Engineer: The starting design is a nanobody against CipC1, concanamycin induced protein C from the Fusarium incarnatum-equiseti species complex.

Target: MAPFFDDDDYVAEAYDKVYMGSAADDNWSSELIGSAAAYEAGKAYVDHCGENGEPESEAKANEILAAYVGASVDRTIEVNGLDYIDGERAKYHGRQLVEQKLSEYGSQDGNW

Starting nanobody: EVQLVESGGGLVQAGGSLRLSCVASGIIIELLIMAWYRQPPGNERDWVATIFDDRTKEADSVKGRFTVSRDNAKNTLYLQMNSLEPEDTATYYCWDRKHKIWGQGTLVTVSS

How does it sit?

Analyst: All structures and outcomes here are computed predictions, untested by experiment. Numbering is sequential along each chain, with no antibody scheme. The binder's Ile33 in CDR1 and Phe52 in CDR2 rest against target Tyr19 and Val79. Also in CDR2, Thr50 hydrogen-bonds to the target's Met20 backbone, Arg55 bonds to its Tyr15, and Lys57 forms a salt bridge with its Asp16. In CDR3, Trp95 covers target Ala23 and Ala24, Arg97 bonds to the backbone of target Val18, Tyr19 and Gly21, and Lys98 pairs with target Glu78.

Engineer: Each round makes replacements in the parent sequence, the best binder so far. Does Ile33Met/Arg55Tyr/Thr56Tyr weaken the predicted interaction?

Analyst: Yes, it does, and no reliable pose emerges. Ile33's branched contact with target Tyr19 and Val79 and Arg55's bond to target Tyr15 are both at stake, but their effects cannot be separated.

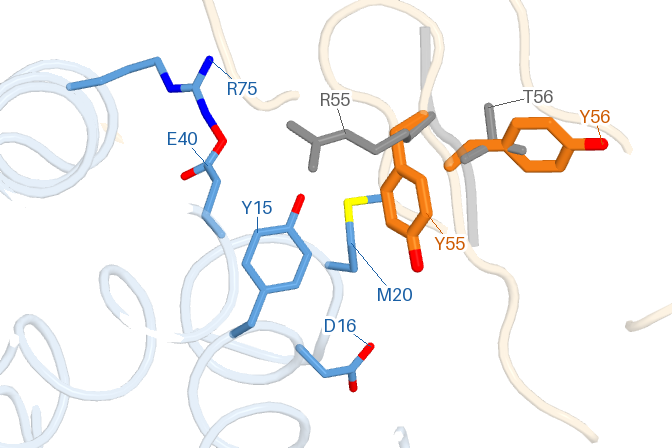
Arg55Tyr/Thr56Tyr overlaid on the parent pose near target Tyr15, Met20 and Glu40, with old side chains gray, new ones orange and target residues blue. The close-ups each come from a single predicted structure, whose polar contacts are dashed; the description keeps to bonds found in a majority of the models.

Engineer: Does Leu31Asp/Lys57Gln/Trp95Phe leave binding intact?

Analyst: Yes, predicted binding is essentially untouched, though the pose is uncertain. Glutamine cannot keep Lys57's salt bridge to target Asp16, so that charge pair may be dispensable.

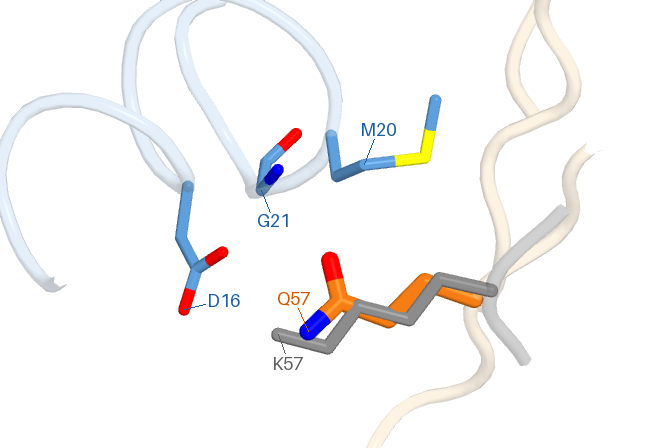
Lys57Gln beside target Asp16, Met20 and Gly21.

Engineer: Tell me plainly whether Phe52Leu helps or harms.

Analyst: It harms predicted binding, and the placement is unclear. Leucine stays hydrophobic but presumably fits against target Tyr19 and Val79 less well than the ring does here.

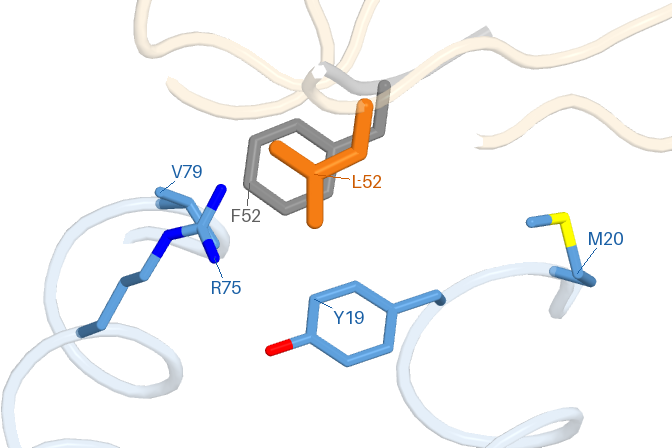
Phe52Leu beside target Tyr19 and Val79.

Engineer: Claim: Leu31Asp/Phe52Tyr/Arg97Lys binds better than the parent sequence. Agree or disagree?

Analyst: Disagree; it is predicted to be about equal. Tyr52 keeps target Tyr19 but loses Val79. Lys97 retains the bond to the target's Val18 backbone and gives up those to Tyr19 and Gly21, while reaching Trp28 and bonding to Asn80. The gains may offset the losses.

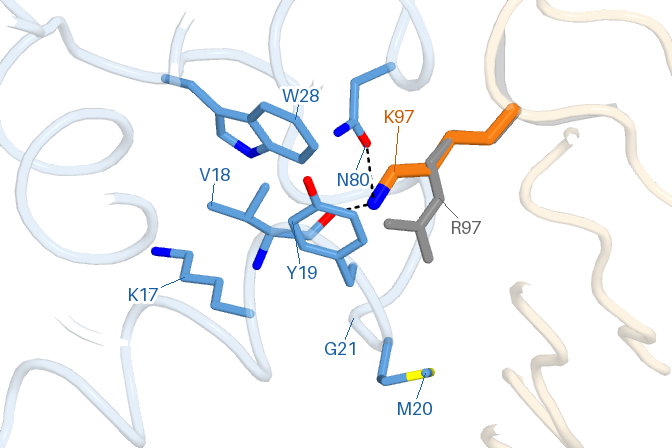
Arg97Lys among target Val18, Tyr19, Trp28 and Asn80.

Engineer: Might Ile33Pro/Phe52Tyr/Lys98Asn bind more poorly?

Analyst: Yes, poorer binding is expected, with no trustworthy pose. Proline removes a backbone hydrogen-bond donor beside target Val79, and asparagine cannot form Lys98's salt bridge with target Glu78. Either could matter.

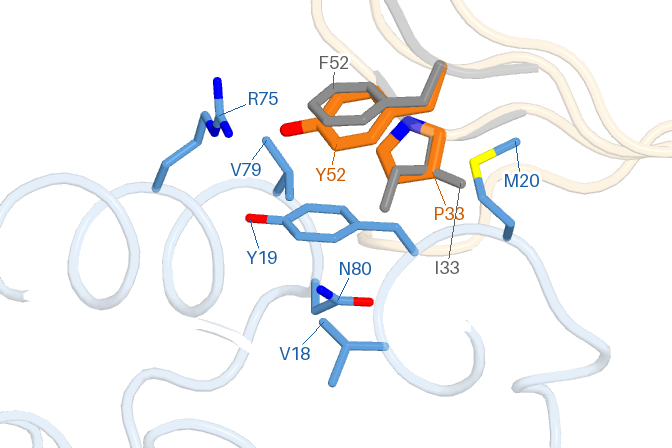
Phe52Tyr and Ile33Pro overlaid on the parent pose near target Tyr19 and Val79.

Engineer: If the binder carried Thr50Glu/Thr56Asn/Lys98His, would binding get stronger?

Analyst: No, it is predicted to weaken, and the arrangement is unresolved. Glutamate brings a charge where Thr50 meets the target's Met20 backbone, while mostly neutral histidine is a poor partner for target Glu78.

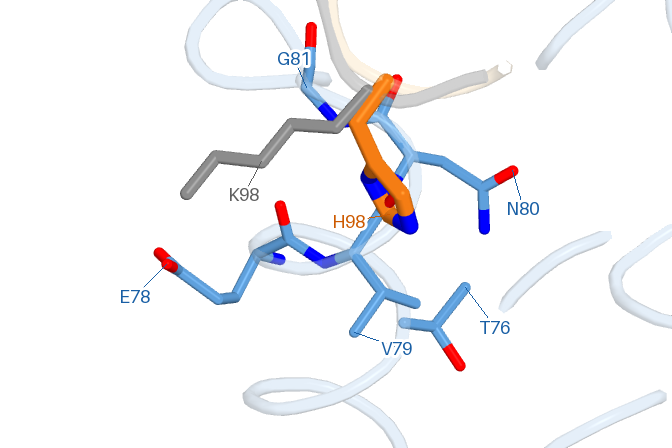
Lys98His overlaid on the parent pose near target Glu78 and Val79.

Engineer: Does Leu32Tyr/Phe52Tyr/Lys98Ser weaken the interaction?

Analyst: Yes, the prediction is weaker, without a dependable pose. Leu32 has no steady target contact to lose, but serine lacks Lys98's charge and reach toward target Glu78 and Val79. Suspicion falls on losing that lysine, though it is not isolated.

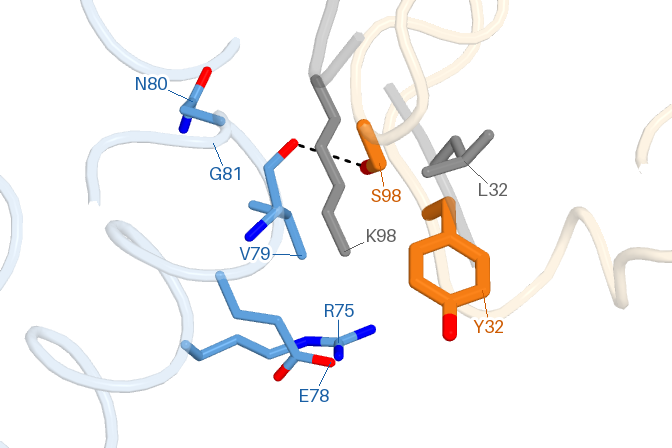
Lys98Ser and Leu32Tyr near target Arg75, Glu78 and Val79.

Engineer: Does Phe52Tyr/Arg55Pro/Arg97Gly leave binding intact?

Analyst: No, it impairs predicted binding and leaves the docking in doubt. Glycine has no side chain to replace Arg97's bonds to the target backbone, and proline cannot supply Arg55's bond to target Tyr15.

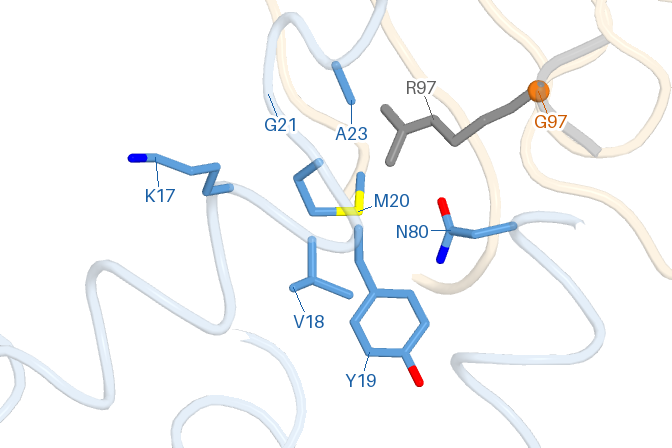
Arg97Gly overlaid on the parent pose near target Val18, Tyr19 and Gly21.

Engineer: Does Thr50Phe/Phe52Trp/Trp95Met help or harm?

Analyst: It harms, in the prediction, and no clear pose forms. Phenylalanine removes the hydroxyl of Thr50, which bonds to the target's Met20 backbone. Two enlarged side chains may also crowd target Tyr19 and Met20.

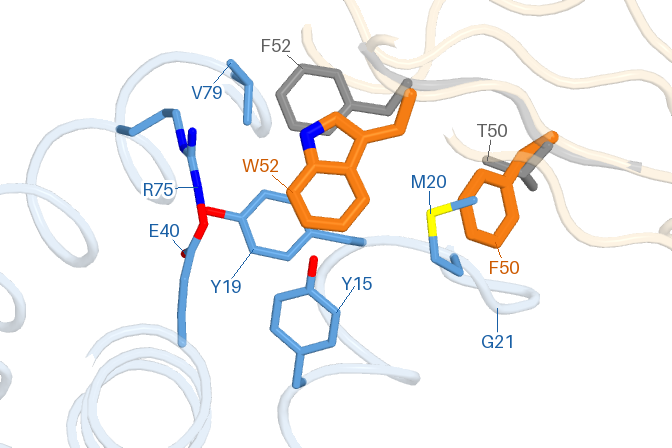
Phe52Trp and Thr50Phe overlaid on the parent pose near target Tyr19, Met20 and Val79.

Engineer: Claim: Phe52Leu/Trp95Arg/Arg97Lys is a better binder than the parent sequence. Agree?

Analyst: Disagree; it is predicted to bind worse, with an unsettled pose. Leu52 is already unfavorable alone, and Arg95 puts a charge where tryptophan covers the nonpolar target Ala23 and Ala24.

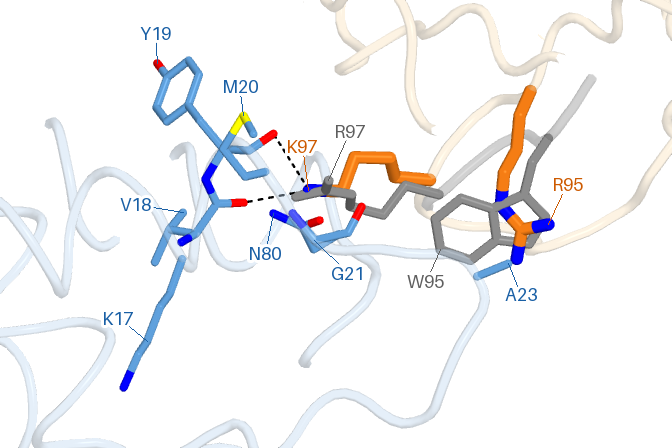
Arg97Lys and Trp95Arg near target Val18, Gly21 and Ala23.

Engineer: Might Ile33Ala/Arg55Lys/Trp95Phe bind more poorly?

Analyst: No, it should bind better, in a shifted predicted pose. Ala33 gives up target Tyr19 but stays against Val79 and gains a backbone-to-backbone hydrogen bond with it, perhaps because a smaller side chain allows a closer approach. Lys55 trades Arg55's bond to target Tyr15 for a salt bridge with Glu40 and contact with Tyr19. Phe95 keeps target Ala23. The binder's Thr50 now bonds to the target's Tyr19 backbone, and its framework Trp47 moves onto Tyr19 and Met20. The credit belongs to the trio, which becomes the parent sequence.

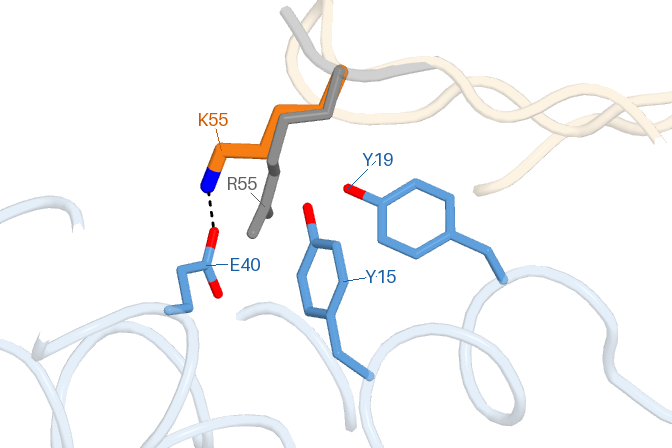
Arg55Lys near target Tyr15, Tyr19 and Glu40, with the old binder overlaid on the new pose.

Engineer: With Asp53Gln/Lys57Tyr/Arg97Ile, would binding get stronger?

Analyst: No, it is predicted to weaken sharply, with no credible pose. The parent's Asp53 pairs with target Arg75, its Lys57 pairs with Asp16, and its Arg97 bonds to Asn80 and the Val18 and Tyr19 backbone. These replacements remove the charges behind those contacts.

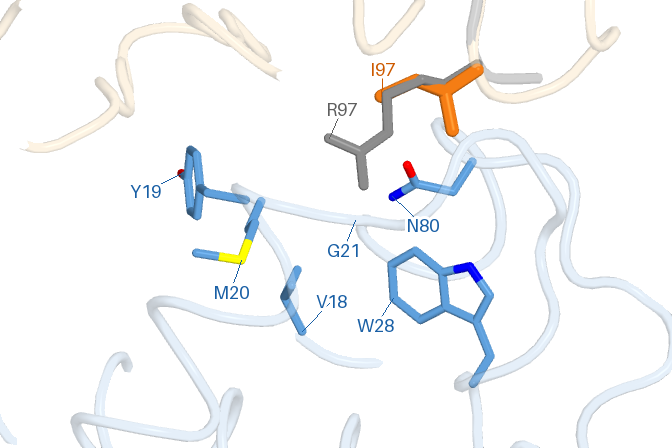
Arg97Ile overlaid on the parent pose near target Val18, Tyr19 and Asn80.

Engineer: Does Phe52Ile weaken the interaction?

Analyst: No, the predicted interaction tightens, and Ile52 is carried forward. It touches target Tyr19 and Val79 just as phenylalanine does. The binder's Lys57 gains contact with target Tyr15, while its Asp53 sits less snugly against Arg75 but keeps the salt bridge. These contacts don't clearly explain the gain. Isoleucine's branching may suit the site, although leucine's poorer result comes from a different parent.

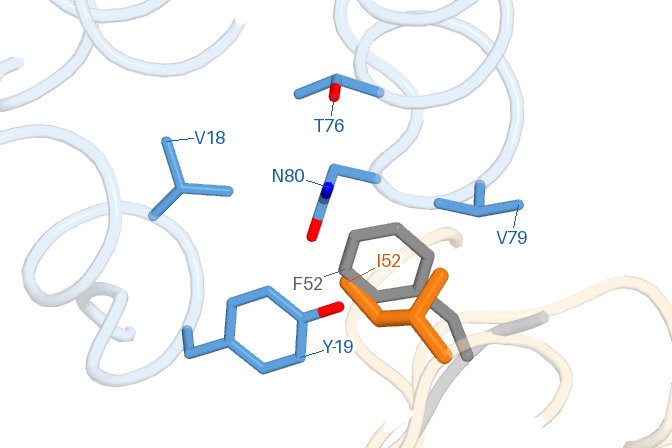
Phe52Ile beside target Tyr19 and Val79.

Engineer: Does Leu31Lys/Ala33Asp/Asp53Trp leave binding intact?

Analyst: No, predicted binding suffers badly, and the pose is unreliable. Aspartate puts a charge where Ala33 meets the hydrophobic target Val79, and tryptophan forfeits Asp53's salt bridge to target Arg75.

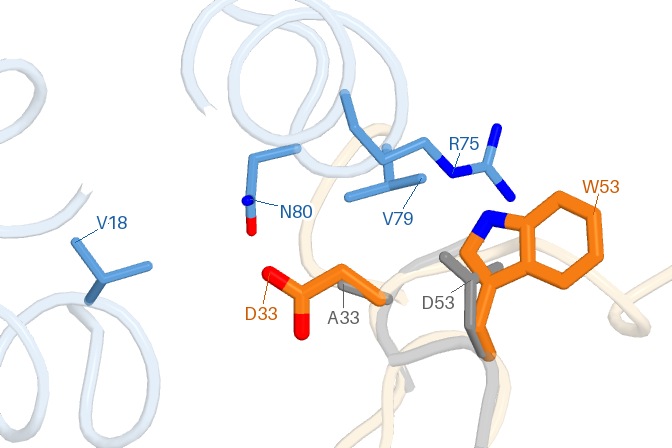
Ala33Asp and Asp53Trp overlaid on the parent pose near target Arg75 and Val79.

Engineer: Plainly, does Ala33Gln help or harm?

Analyst: It greatly harms predicted binding, leaving no convincing pose. This replacement stands alone, so position 33 itself matters. A longer, polar side chain probably obstructs the close backbone approach to target Val79.

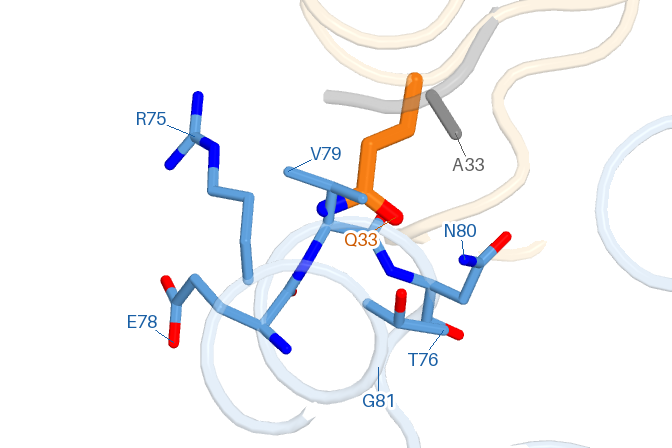
Ala33Gln overlaid on the parent pose near target Glu78, Val79 and Asn80.

Engineer: Claim: Thr50Lys binds better than the parent sequence. Agree or disagree?

Analyst: Disagree; it is predicted to bind far worse, and its position is uncertain. Thr50 lies against target Tyr19 and bonds to its backbone. Lysine can donate hydrogen bonds too, but is probably too long for that spot.

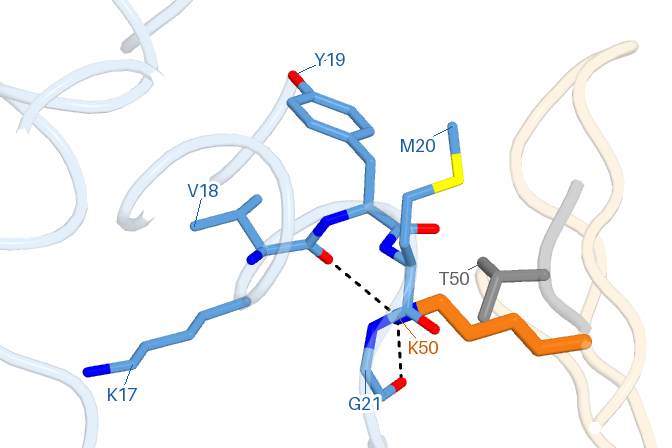
Thr50Lys beside target Val18, Tyr19 and Met20.

Engineer: Might Thr50Ile/Arg97Pro/Lys98Arg bind more poorly?

Analyst: Yes, much poorer binding is expected, with no settled pose. Isoleucine keeps threonine's branching but lacks its hydroxyl, and proline cannot make Arg97's bonds to target Val18, Tyr19 and Asn80. Arg98 preserves the charge facing target Glu78, but its own effect is hidden.

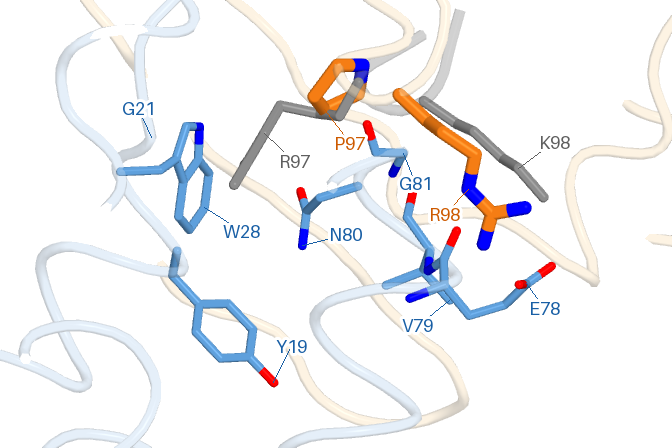
Lys98Arg and Arg97Pro overlaid on the parent pose near target Tyr19, Glu78 and Asn80.

Engineer: If the binder carried Glu30Arg/Thr56Trp/Lys57Gln, would binding get stronger?

Analyst: Yes, it is predicted to strengthen, and this becomes the parent sequence. Where Glu30 only grazes target Arg75, Arg30 bonds to it through its own backbone. Gln57 exchanges the salt bridge to target Asp16 for a hydrogen bond, keeping Tyr19 and losing Tyr15. Trp56, like threonine, merely brushes target Tyr19, and the binder's Lys55 leaves that ring. No single replacement can claim the gain.

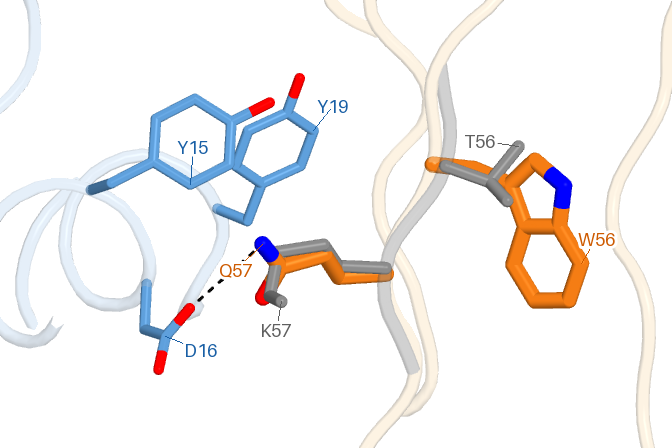
Lys57Gln and Thr56Trp near target Tyr15, Asp16 and Tyr19.

Engineer: Does Leu32Ile/Trp56Glu/Gln57Tyr weaken the interaction?

Analyst: Yes, the predicted interaction weakens. Tyr57 gains contact and a hydrogen bond with target Tyr15 but drops the bond to Asp16. Glu56 makes no steady contact, and Ile32 stays marginal. The binder's Ile52 and Lys98 gain contact with target Val79 and Glu78 respectively, but Arg30 loses its bond to target Arg75, Trp47 its bond to the Tyr19 backbone, and Thr50 its close fit against Tyr19. Those losses seem to outweigh the gains.

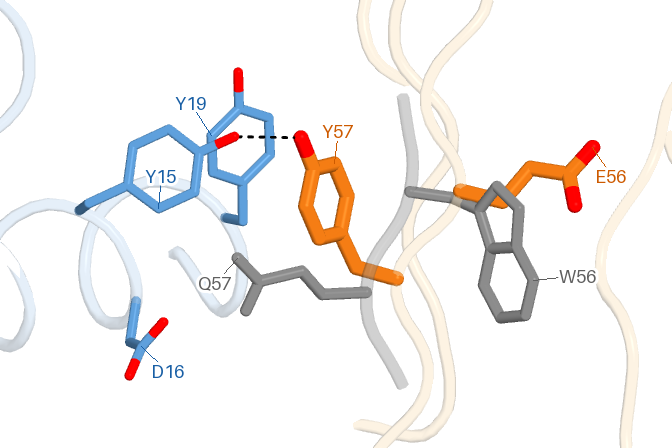
Gln57Tyr and Trp56Glu near target Tyr15, Asp16 and Tyr19.

Engineer: Which design comes out best overall?

Analyst: The one carrying Glu30Arg/Ile33Ala/Phe52Ile/Arg55Lys/Thr56Trp/Lys57Gln/Trp95Phe. It is predicted to bind far better than the start, with a confidently modelled interface.

Final nanobody: EVQLVESGGGLVQAGGSLRLSCVASGIIIRLLAMAWYRQPPGNERDWVATIIDDKWQEADSVKGRFTVSRDNAKNTLYLQMNSLEPEDTATYYCFDRKHKIWGQGTLVTVSS

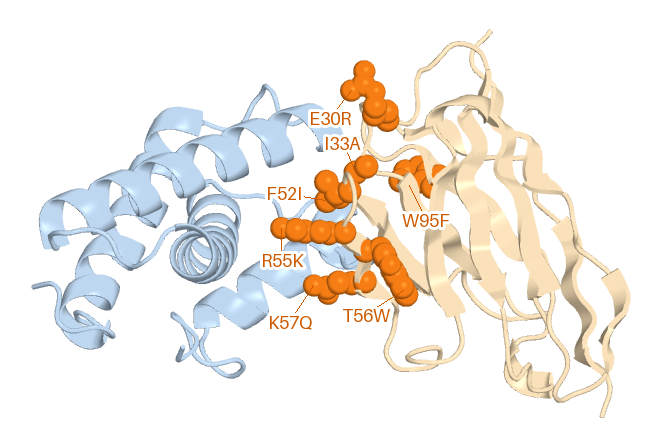
The whole final complex, with the target pale blue, the binder pale orange and side chains that differ from the start as orange spheres.

Engineer: What does this target want from a binder?

Analyst: The predictions favor a close fit around two helical target residues, Tyr19 and Val79. The binder's Trp47, Thr50, Ile52 and Gln57 gather around Tyr19, with Trp47 and Thr50 bonding to its backbone. Position 50 favors a small hydroxyl side chain, 52 a compact branched hydrophobe, and 33 a small residue that lets the backbone meet Val79. Single replacements support those preferences most directly.

Around that core, with less direct evidence, they favor an acid at binder position 53 for target Arg75, lysine at 55 for Glu40, and a hydrogen-bond donor at 57 for Asp16. Position 97 suits a long basic donor reaching the target backbone and Asn80, and 98 suits lysine beside Glu78 and Val79.

They argue against long or charged residues at 33 and 50, and against stripping the polar side chains from 53, 97 and 98. Added aromatic contact appears not to be worth the loss of backbone hydrogen bonds.